Biochemist: The target is an acetyltransferase from Catenulispora, or possibly one domain of it: MSDVASGEVTVVDNKERHQYEAHLDGALAGVLTYTVRDGVAVLPHTGVQPRYEGRGIGGRLAKAALDDARAQDLKVAPWCPFIAAYIEKNPEYADLVVAD

The starting antibody Fv, numbered sequentially along each chain, is: VH: EVKLHQSGAELVNPGASVKISCKAPGYTSDDEILEWVKQRPGHGLEWIGEIFLSIGRKNYNEKFKDKATFTADTSSNTAYMQLSSLTSDDSAVYYCAKYDFYYWGQGTTVTVSS VL: DIELTQSPSSMYASLGERVTITCKASQDINSLINWFQQKPGKSPKTLIYHTDDLMDGVPSRFSGSGSGQDYSLIISSLEFEDMGIYYCLQYFKRPLTFGGGTKLELK

Structural biologist: Every structure and binding outcome here is predicted, not measured.

Biochemist: Heavy-chain N59, in CDR-H2, grazes the target's P81. Is N59->E likely to strengthen binding?

Structural biologist: No, it is probably neutral. The glutamate finds no lasting partner, so this position seems peripheral. The starting sequence remains the working design.

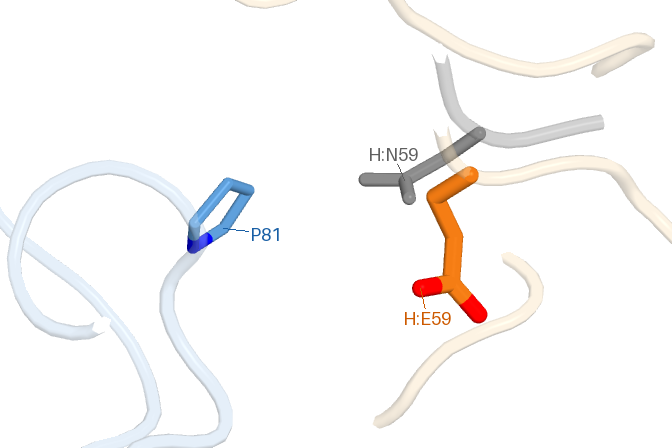
Heavy-chain N59->E beside target P81, with the old side chain gray, the new one orange and target residues blue. Here and below, any dashes link polar atoms that lie close in one sampled model; the text counts only contacts that most of the models share.

Biochemist: Light-chain N30 skims target Y34 and T35, and light-chain R94 rests against target P81. Tell me whether N30->E with R94->D affects binding.

Structural biologist: It seems to: predicted binding weakens sharply, and we drop both. No reliable complex emerges to inspect. The added negative charge or the loss of arginine's long chain against the proline could be responsible.

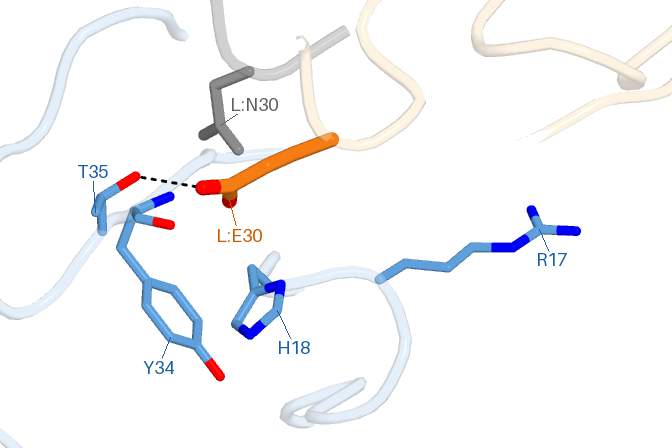
Light-chain N30->E with target R17, H18, Y34 and T35.

Biochemist: Heavy-chain T28, in CDR-H1, lies against target E53 and hydrogen-bonds to it. Does T28->K leave predicted binding better or worse?

Structural biologist: Neither; predicted binding looks about equal, so threonine stays. The lysine only brushes target E53 and G54, forming no salt bridge. Heavy-chain S29 comes to rest against E53, perhaps compensating.

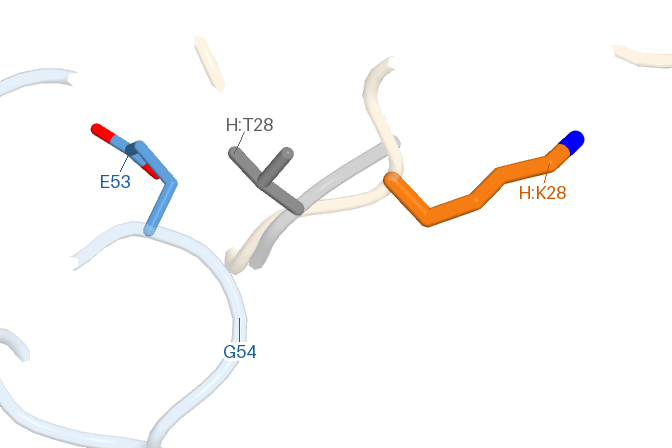
Heavy-chain T28->K near target E53 and G54.

Biochemist: Heavy-chain Y102 sits on target P50, and light-chain L32 nestles against target T33, P44 and H45. Would Y102->W with L32->Q disrupt binding?

Structural biologist: Yes, binding is severely disrupted in the prediction, and neither is kept. The antibody cannot be placed with confidence. Tryptophan may be too bulky, or glutamine too polar for the leucine's niche.

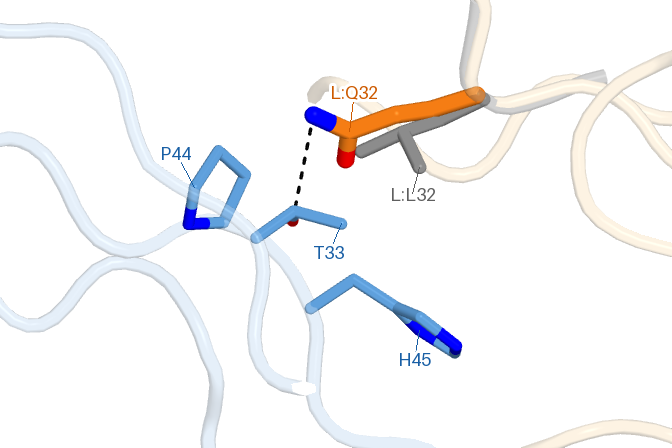
Light-chain L32->Q with target T33, P44 and H45.

Biochemist: In heavy-chain CDR-H1, D30 just reaches target K89, and I33 grazes target P81. Is the variant with D30->E and I33->T predicted to bind less well than the working design?

Structural biologist: No; better binding is predicted, and both join the working design. The glutamate has no stable contact, and the threonine still only grazes P81. Elsewhere, heavy-chain S29 settles against target E53, and heavy-chain Y99 hydrogen-bonds to it. The gain may be indirect, through how the loop sits.

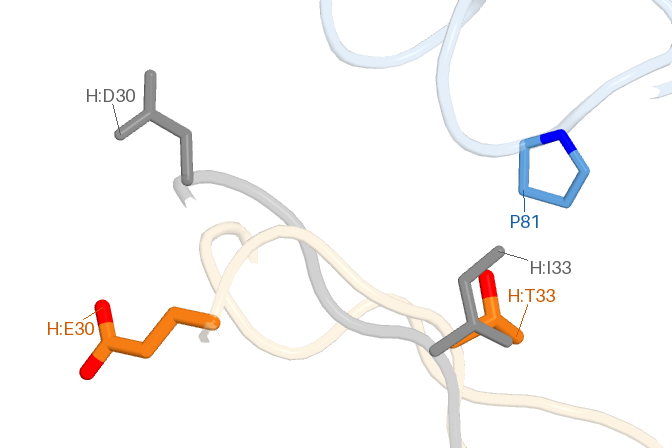
Heavy-chain D30->E and I33->T near target P81, with the old binder laid onto the new pose.

Biochemist: Light-chain N30 now hydrogen-bonds to target T35, while light-chain D53 has no regular partner. Is N30->Q with D53->L likely to strengthen binding?

Structural biologist: Yes, likely, and we carry both forward. Glutamine keeps the bond to T35, and leucine makes no lasting contact. Heavy-chain D31 leaves target F82, and heavy-chain Y99 and D100 lose their hydrogen bonds to target E53 and H45. These contacts don't explain the improvement.

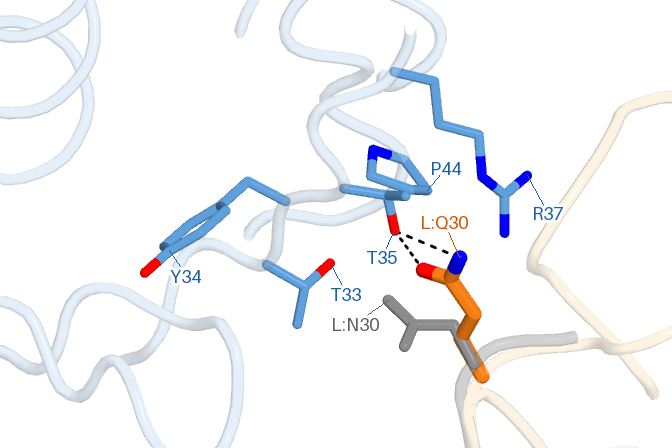
Light-chain N30->Q with target T33, Y34, T35, R37 and P44.

Biochemist: Heavy-chain Y99, in CDR-H3, leans on target P50 and E53. Tell me whether Y99->N affects binding.

Structural biologist: It seems to: predicted binding improves, so asparagine stays. It gives up the ring's packing and hydrogen-bonds to E53. As this is a lone replacement, the credit is its own. A compact amide donor probably suits that carboxylate better than a bulky aromatic ring does.

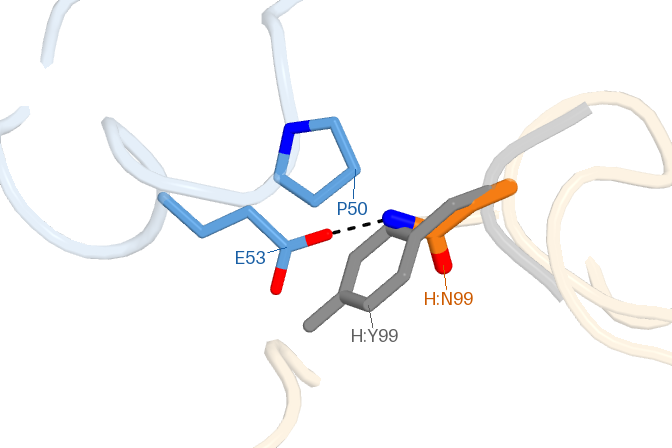
Heavy-chain Y99->N with target P50 and E53.

Biochemist: Heavy-chain D31 forms a salt bridge with target K89, and heavy-chain I55 lies along a target helix at A85, E88 and K89. Do D31->F and I55->L leave predicted binding better or worse?

Structural biologist: Much worse, by prediction, so both are discarded. Phenylalanine meets target F82 but cannot make the salt bridge, leucine retains only A85, and heavy-chain S54 loses its hydrogen bond to K89. Leaving that lysine without these partners plausibly costs more than the aromatic contact returns.

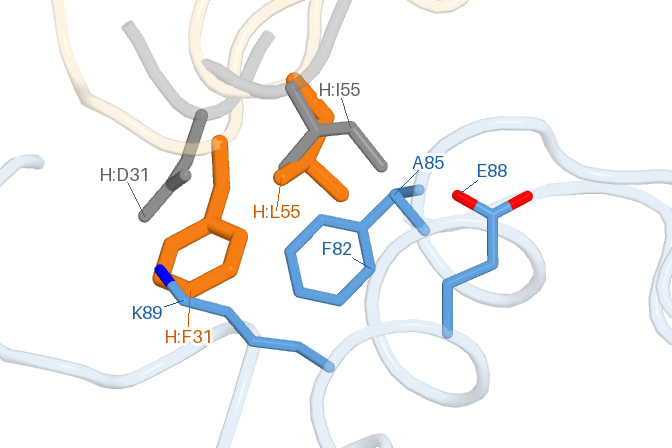
Heavy-chain I55->L and D31->F with target F82, A85, E88 and K89.

Biochemist: In heavy-chain CDR-H2, F52 covers target P81, F82 and A85, and S54 hydrogen-bonds to target K89. Would F52->D with S54->D disrupt binding?

Structural biologist: No, the pair is predicted to enhance binding and enters the working design. D52 only skims A85, but D54 takes over the K89 salt bridge from heavy-chain D31. Heavy-chain S29 trades packing for a hydrogen bond with target E53, and heavy-chain E30 reaches target G56 and bonds to the backbone of I57. These polar contacts may outweigh the lost ring, though I cannot divide the credit.

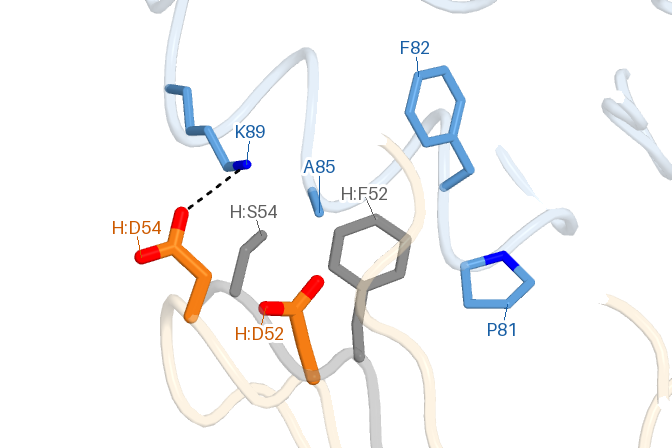
Heavy-chain F52->D and S54->D with target P81, F82, A85 and K89.

Biochemist: Heavy-chain T28 now only brushes target G54. In this setting, is the T28->K variant expected to bind less well?

Structural biologist: No, comparable binding is expected, and threonine is retained. The lysine holds on to nothing. Two neutral results suggest this position contributes little.

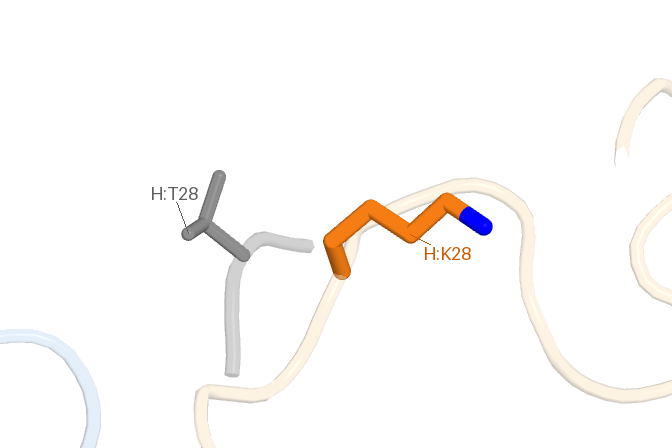
Heavy-chain T28->K, with no target residue close enough to be drawn.

Biochemist: Heavy-chain R57 rests against target A84. Is R57->T likely to strengthen binding?

Structural biologist: No, it probably weakens it, so we keep arginine. Threonine loses the contact and is presumably too short to reach the helix. Arginine's long carbon chain can provide packing even without a salt bridge.

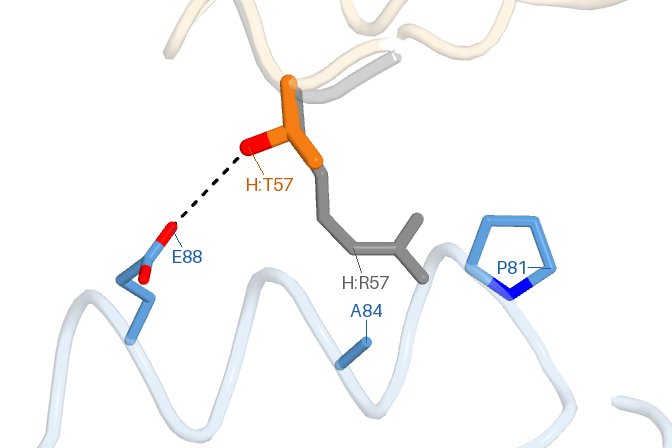
Heavy-chain R57->T with target P81, A84 and E88.

Biochemist: Heavy-chain I55 still spans target A85, E88 and K89, and light-chain K93 lies against target W79. Tell me whether I55->S with K93->W affects binding.

Structural biologist: It seems to: predicted binding weakens greatly, and neither survives. Tryptophan touches target R37, V42 and W79. Light-chain Q30 gains a bond to the target's Y34 backbone, light-chain L32 meets target T33, and heavy-chain D100 bonds to target H45. But serine loses the helix, heavy-chain D31 leaves target F82, and heavy-chain E30 loses its bonds to the backbone of target G58 and G59. The gains apparently cannot offset loosening CDR-H1 and CDR-H2.

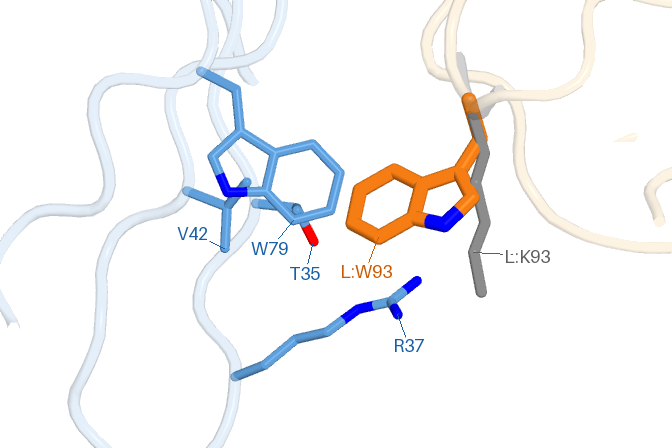
Light-chain K93->W with target T35, R37, V42 and W79, the old binder laid onto the new pose.

Biochemist: Heavy-chain T33 now sits against target P81, while heavy-chain Y103 has no consistent contact. Do T33->Y and Y103->K leave predicted binding better or worse?

Structural biologist: Worse in the prediction, so we pass over both. Tyrosine reaches target P81 and F82, lysine finds no partner, and heavy-chain R57 gains target A85. Heavy-chain S29 loses its bond to target E53, while heavy-chain E30 swaps a backbone bond to target G59 for one to G56. The larger ring may nudge CDR-H1 aside, although the lysine could also contribute.

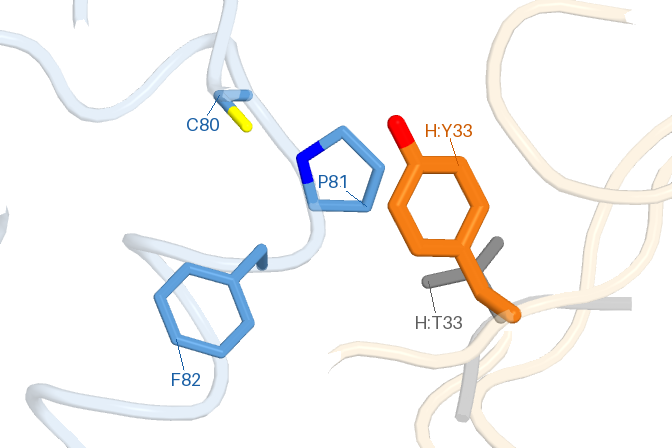
Heavy-chain T33->Y with target C80, P81 and F82.

Biochemist: Light-chain Y49, in the framework, stays clear of the target, and light-chain Y91 rests on target H45. Would Y49->P with Y91->M disrupt binding?

Structural biologist: No, predicted binding looks undisturbed, and without a gain we keep both tyrosines. Proline makes no lasting contact, and methionine leaves H45 and just grazes target P44. The ring's contact with H45 therefore seems dispensable.

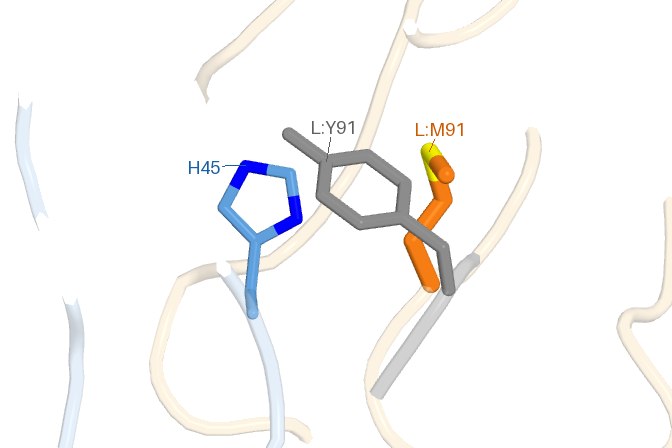
Light-chain Y91->M beside target H45.

Biochemist: Heavy-chain Y102 remains on target P50, and light-chain L32 against target P44 and H45. Is the variant with Y102->W and L32->F predicted to bind less well?

Structural biologist: Yes, far weaker binding is predicted, with no dependable pose, and both are set aside. Y102->W has now fared badly alongside both a polar and an aromatic replacement for L32. That casts suspicion on the tryptophan, but the leucine might equally tolerate neither substitute.

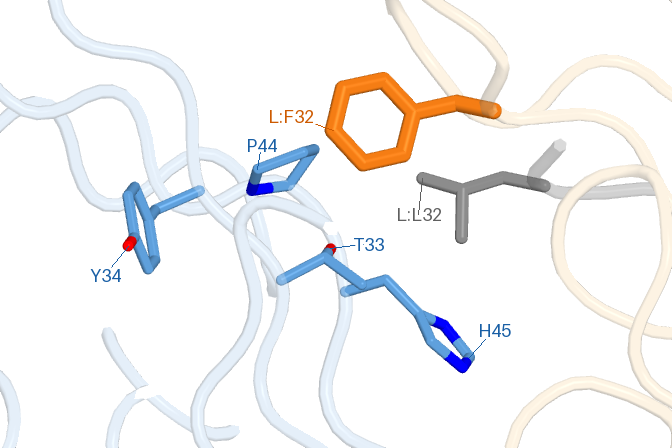
Light-chain L32->F with target T33, Y34, P44 and H45.

Biochemist: Heavy-chain E30 touches target G56, G58 and F82 and hydrogen-bonds to the backbone of I57, G58 and G59. Is E30->D likely to strengthen binding?

Structural biologist: No, it is probably neutral, so glutamate stays. Aspartate shifts the backbone bonds to G56, I57 and G58 and still touches both glycines, but loses F82. It also makes a backbone hydrogen bond with target E53, while sitting near that residue's like charge. A target helix begins here, and its free backbone NH groups probably welcome a carboxylate of either length.

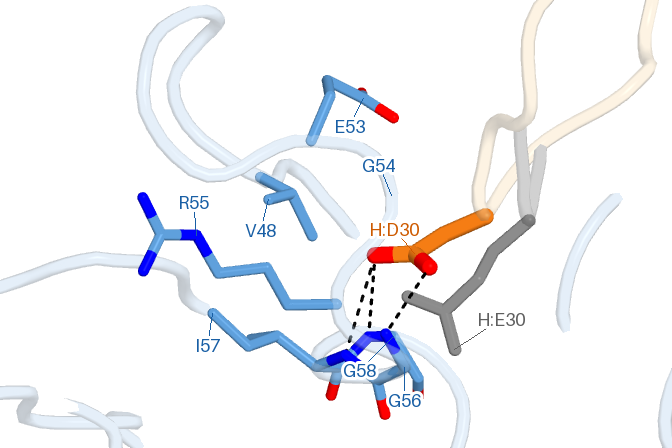
Heavy-chain E30->D with target E53, G54, R55, G56, I57 and G58.

Biochemist: Light-chain S31 has no persistent target contact. Tell me whether S31->Y affects binding.

Structural biologist: It doesn't appear to in the prediction, and serine remains. The tyrosine finds no steady partner either, so its extra surface seems to go unused.

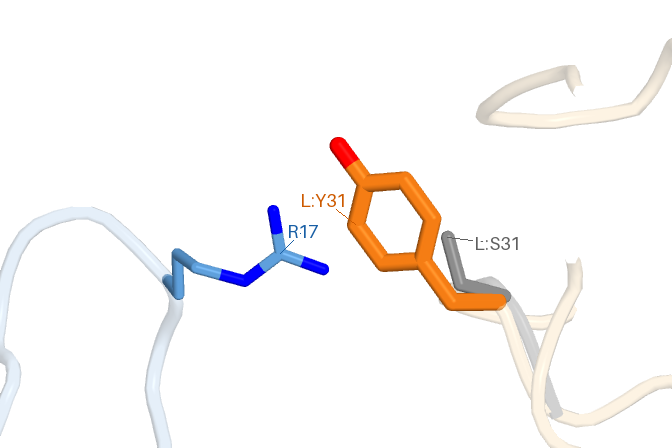
Light-chain S31->Y near target R17.

Biochemist: Heavy-chain I55 lies along target A85, E88 and K89, and heavy-chain Y102 on target P50. Do I55->W and Y102->R leave predicted binding better or worse?

Structural biologist: Far worse, as modelled, and neither is adopted. There is no trustworthy pose to examine. Tryptophan may crowd the helix, or arginine may be a poor substitute for a ring lying on proline.

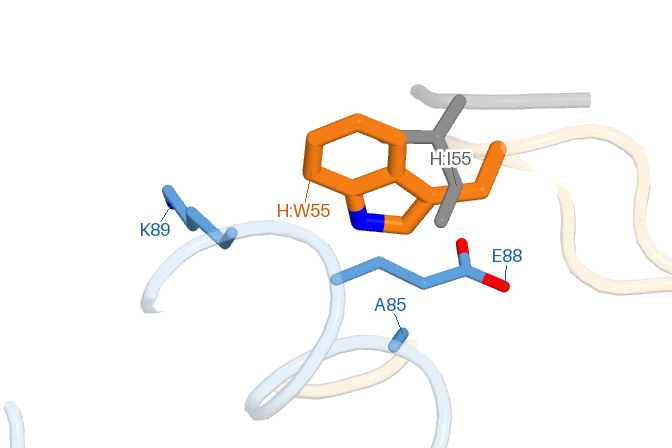
Heavy-chain I55->W with target A85, E88 and K89.

Biochemist: Which design comes out best overall?

Structural biologist: The working design, carrying heavy-chain D30->E, I33->T, F52->D, S54->D and Y99->N, with light-chain N30->Q and D53->L. It is predicted to bind far better than the start, through a confidently modelled interface. Its sequence is: VH: EVKLHQSGAELVNPGASVKISCKAPGYTSEDETLEWVKQRPGHGLEWIGEIDLDIGRKNYNEKFKDKATFTADTSSNTAYMQLSSLTSDDSAVYYCAKNDFYYWGQGTTVTVSS VL: DIELTQSPSSMYASLGERVTITCKASQDIQSLINWFQQKPGKSPKTLIYHTDLLMDGVPSRFSGSGSGQDYSLIISSLEFEDMGIYYCLQYFKRPLTFGGGTKLELK

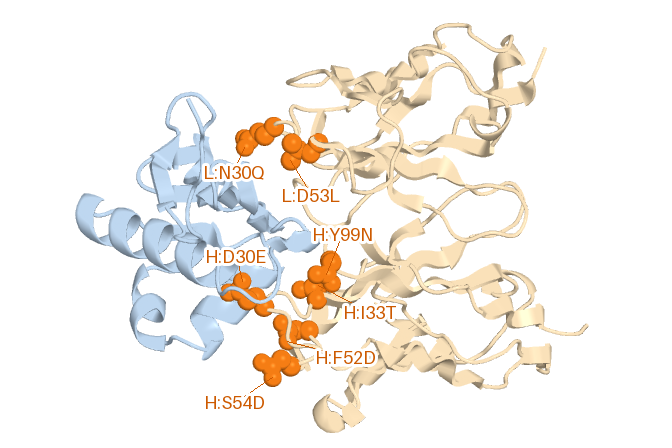
The whole final complex, with the target pale blue, the binder pale orange and side chains that differ from the start as orange spheres.

Biochemist: What does this target want from a binder?

Structural biologist: The predictions favor well-placed polar groups on the heavy chain: a carboxylate at position 30 for the target's I57 to G59 backbone, an aspartate at 54 for target K89, and small hydrogen-bond donors, S29 and N99, for target E53. Of these, only N99 shows a benefit in isolation.

For packing, they favor heavy-chain I55 and the long R57 along the target helix from A84 to K89, a small heavy-chain T33 at target P81, and heavy-chain Y102 on target P50. On the light chain, Q30 bonds to target T35, L32 fits against P44 and H45, and F92, K93 and R94 cover P44, W79 and P81.

They argue against shortening heavy-chain R57, and against making light-chain 30 and 94 acidic together. Every variant altering heavy-chain I55, heavy-chain Y102 or light-chain L32 is predicted to bind far worse, though each carries a second replacement, so those positions call for caution without being shown essential. Nor do they reward bulk for its own sake: no step that introduces a larger aromatic side chain improves predicted binding, even when the ring finds new contacts.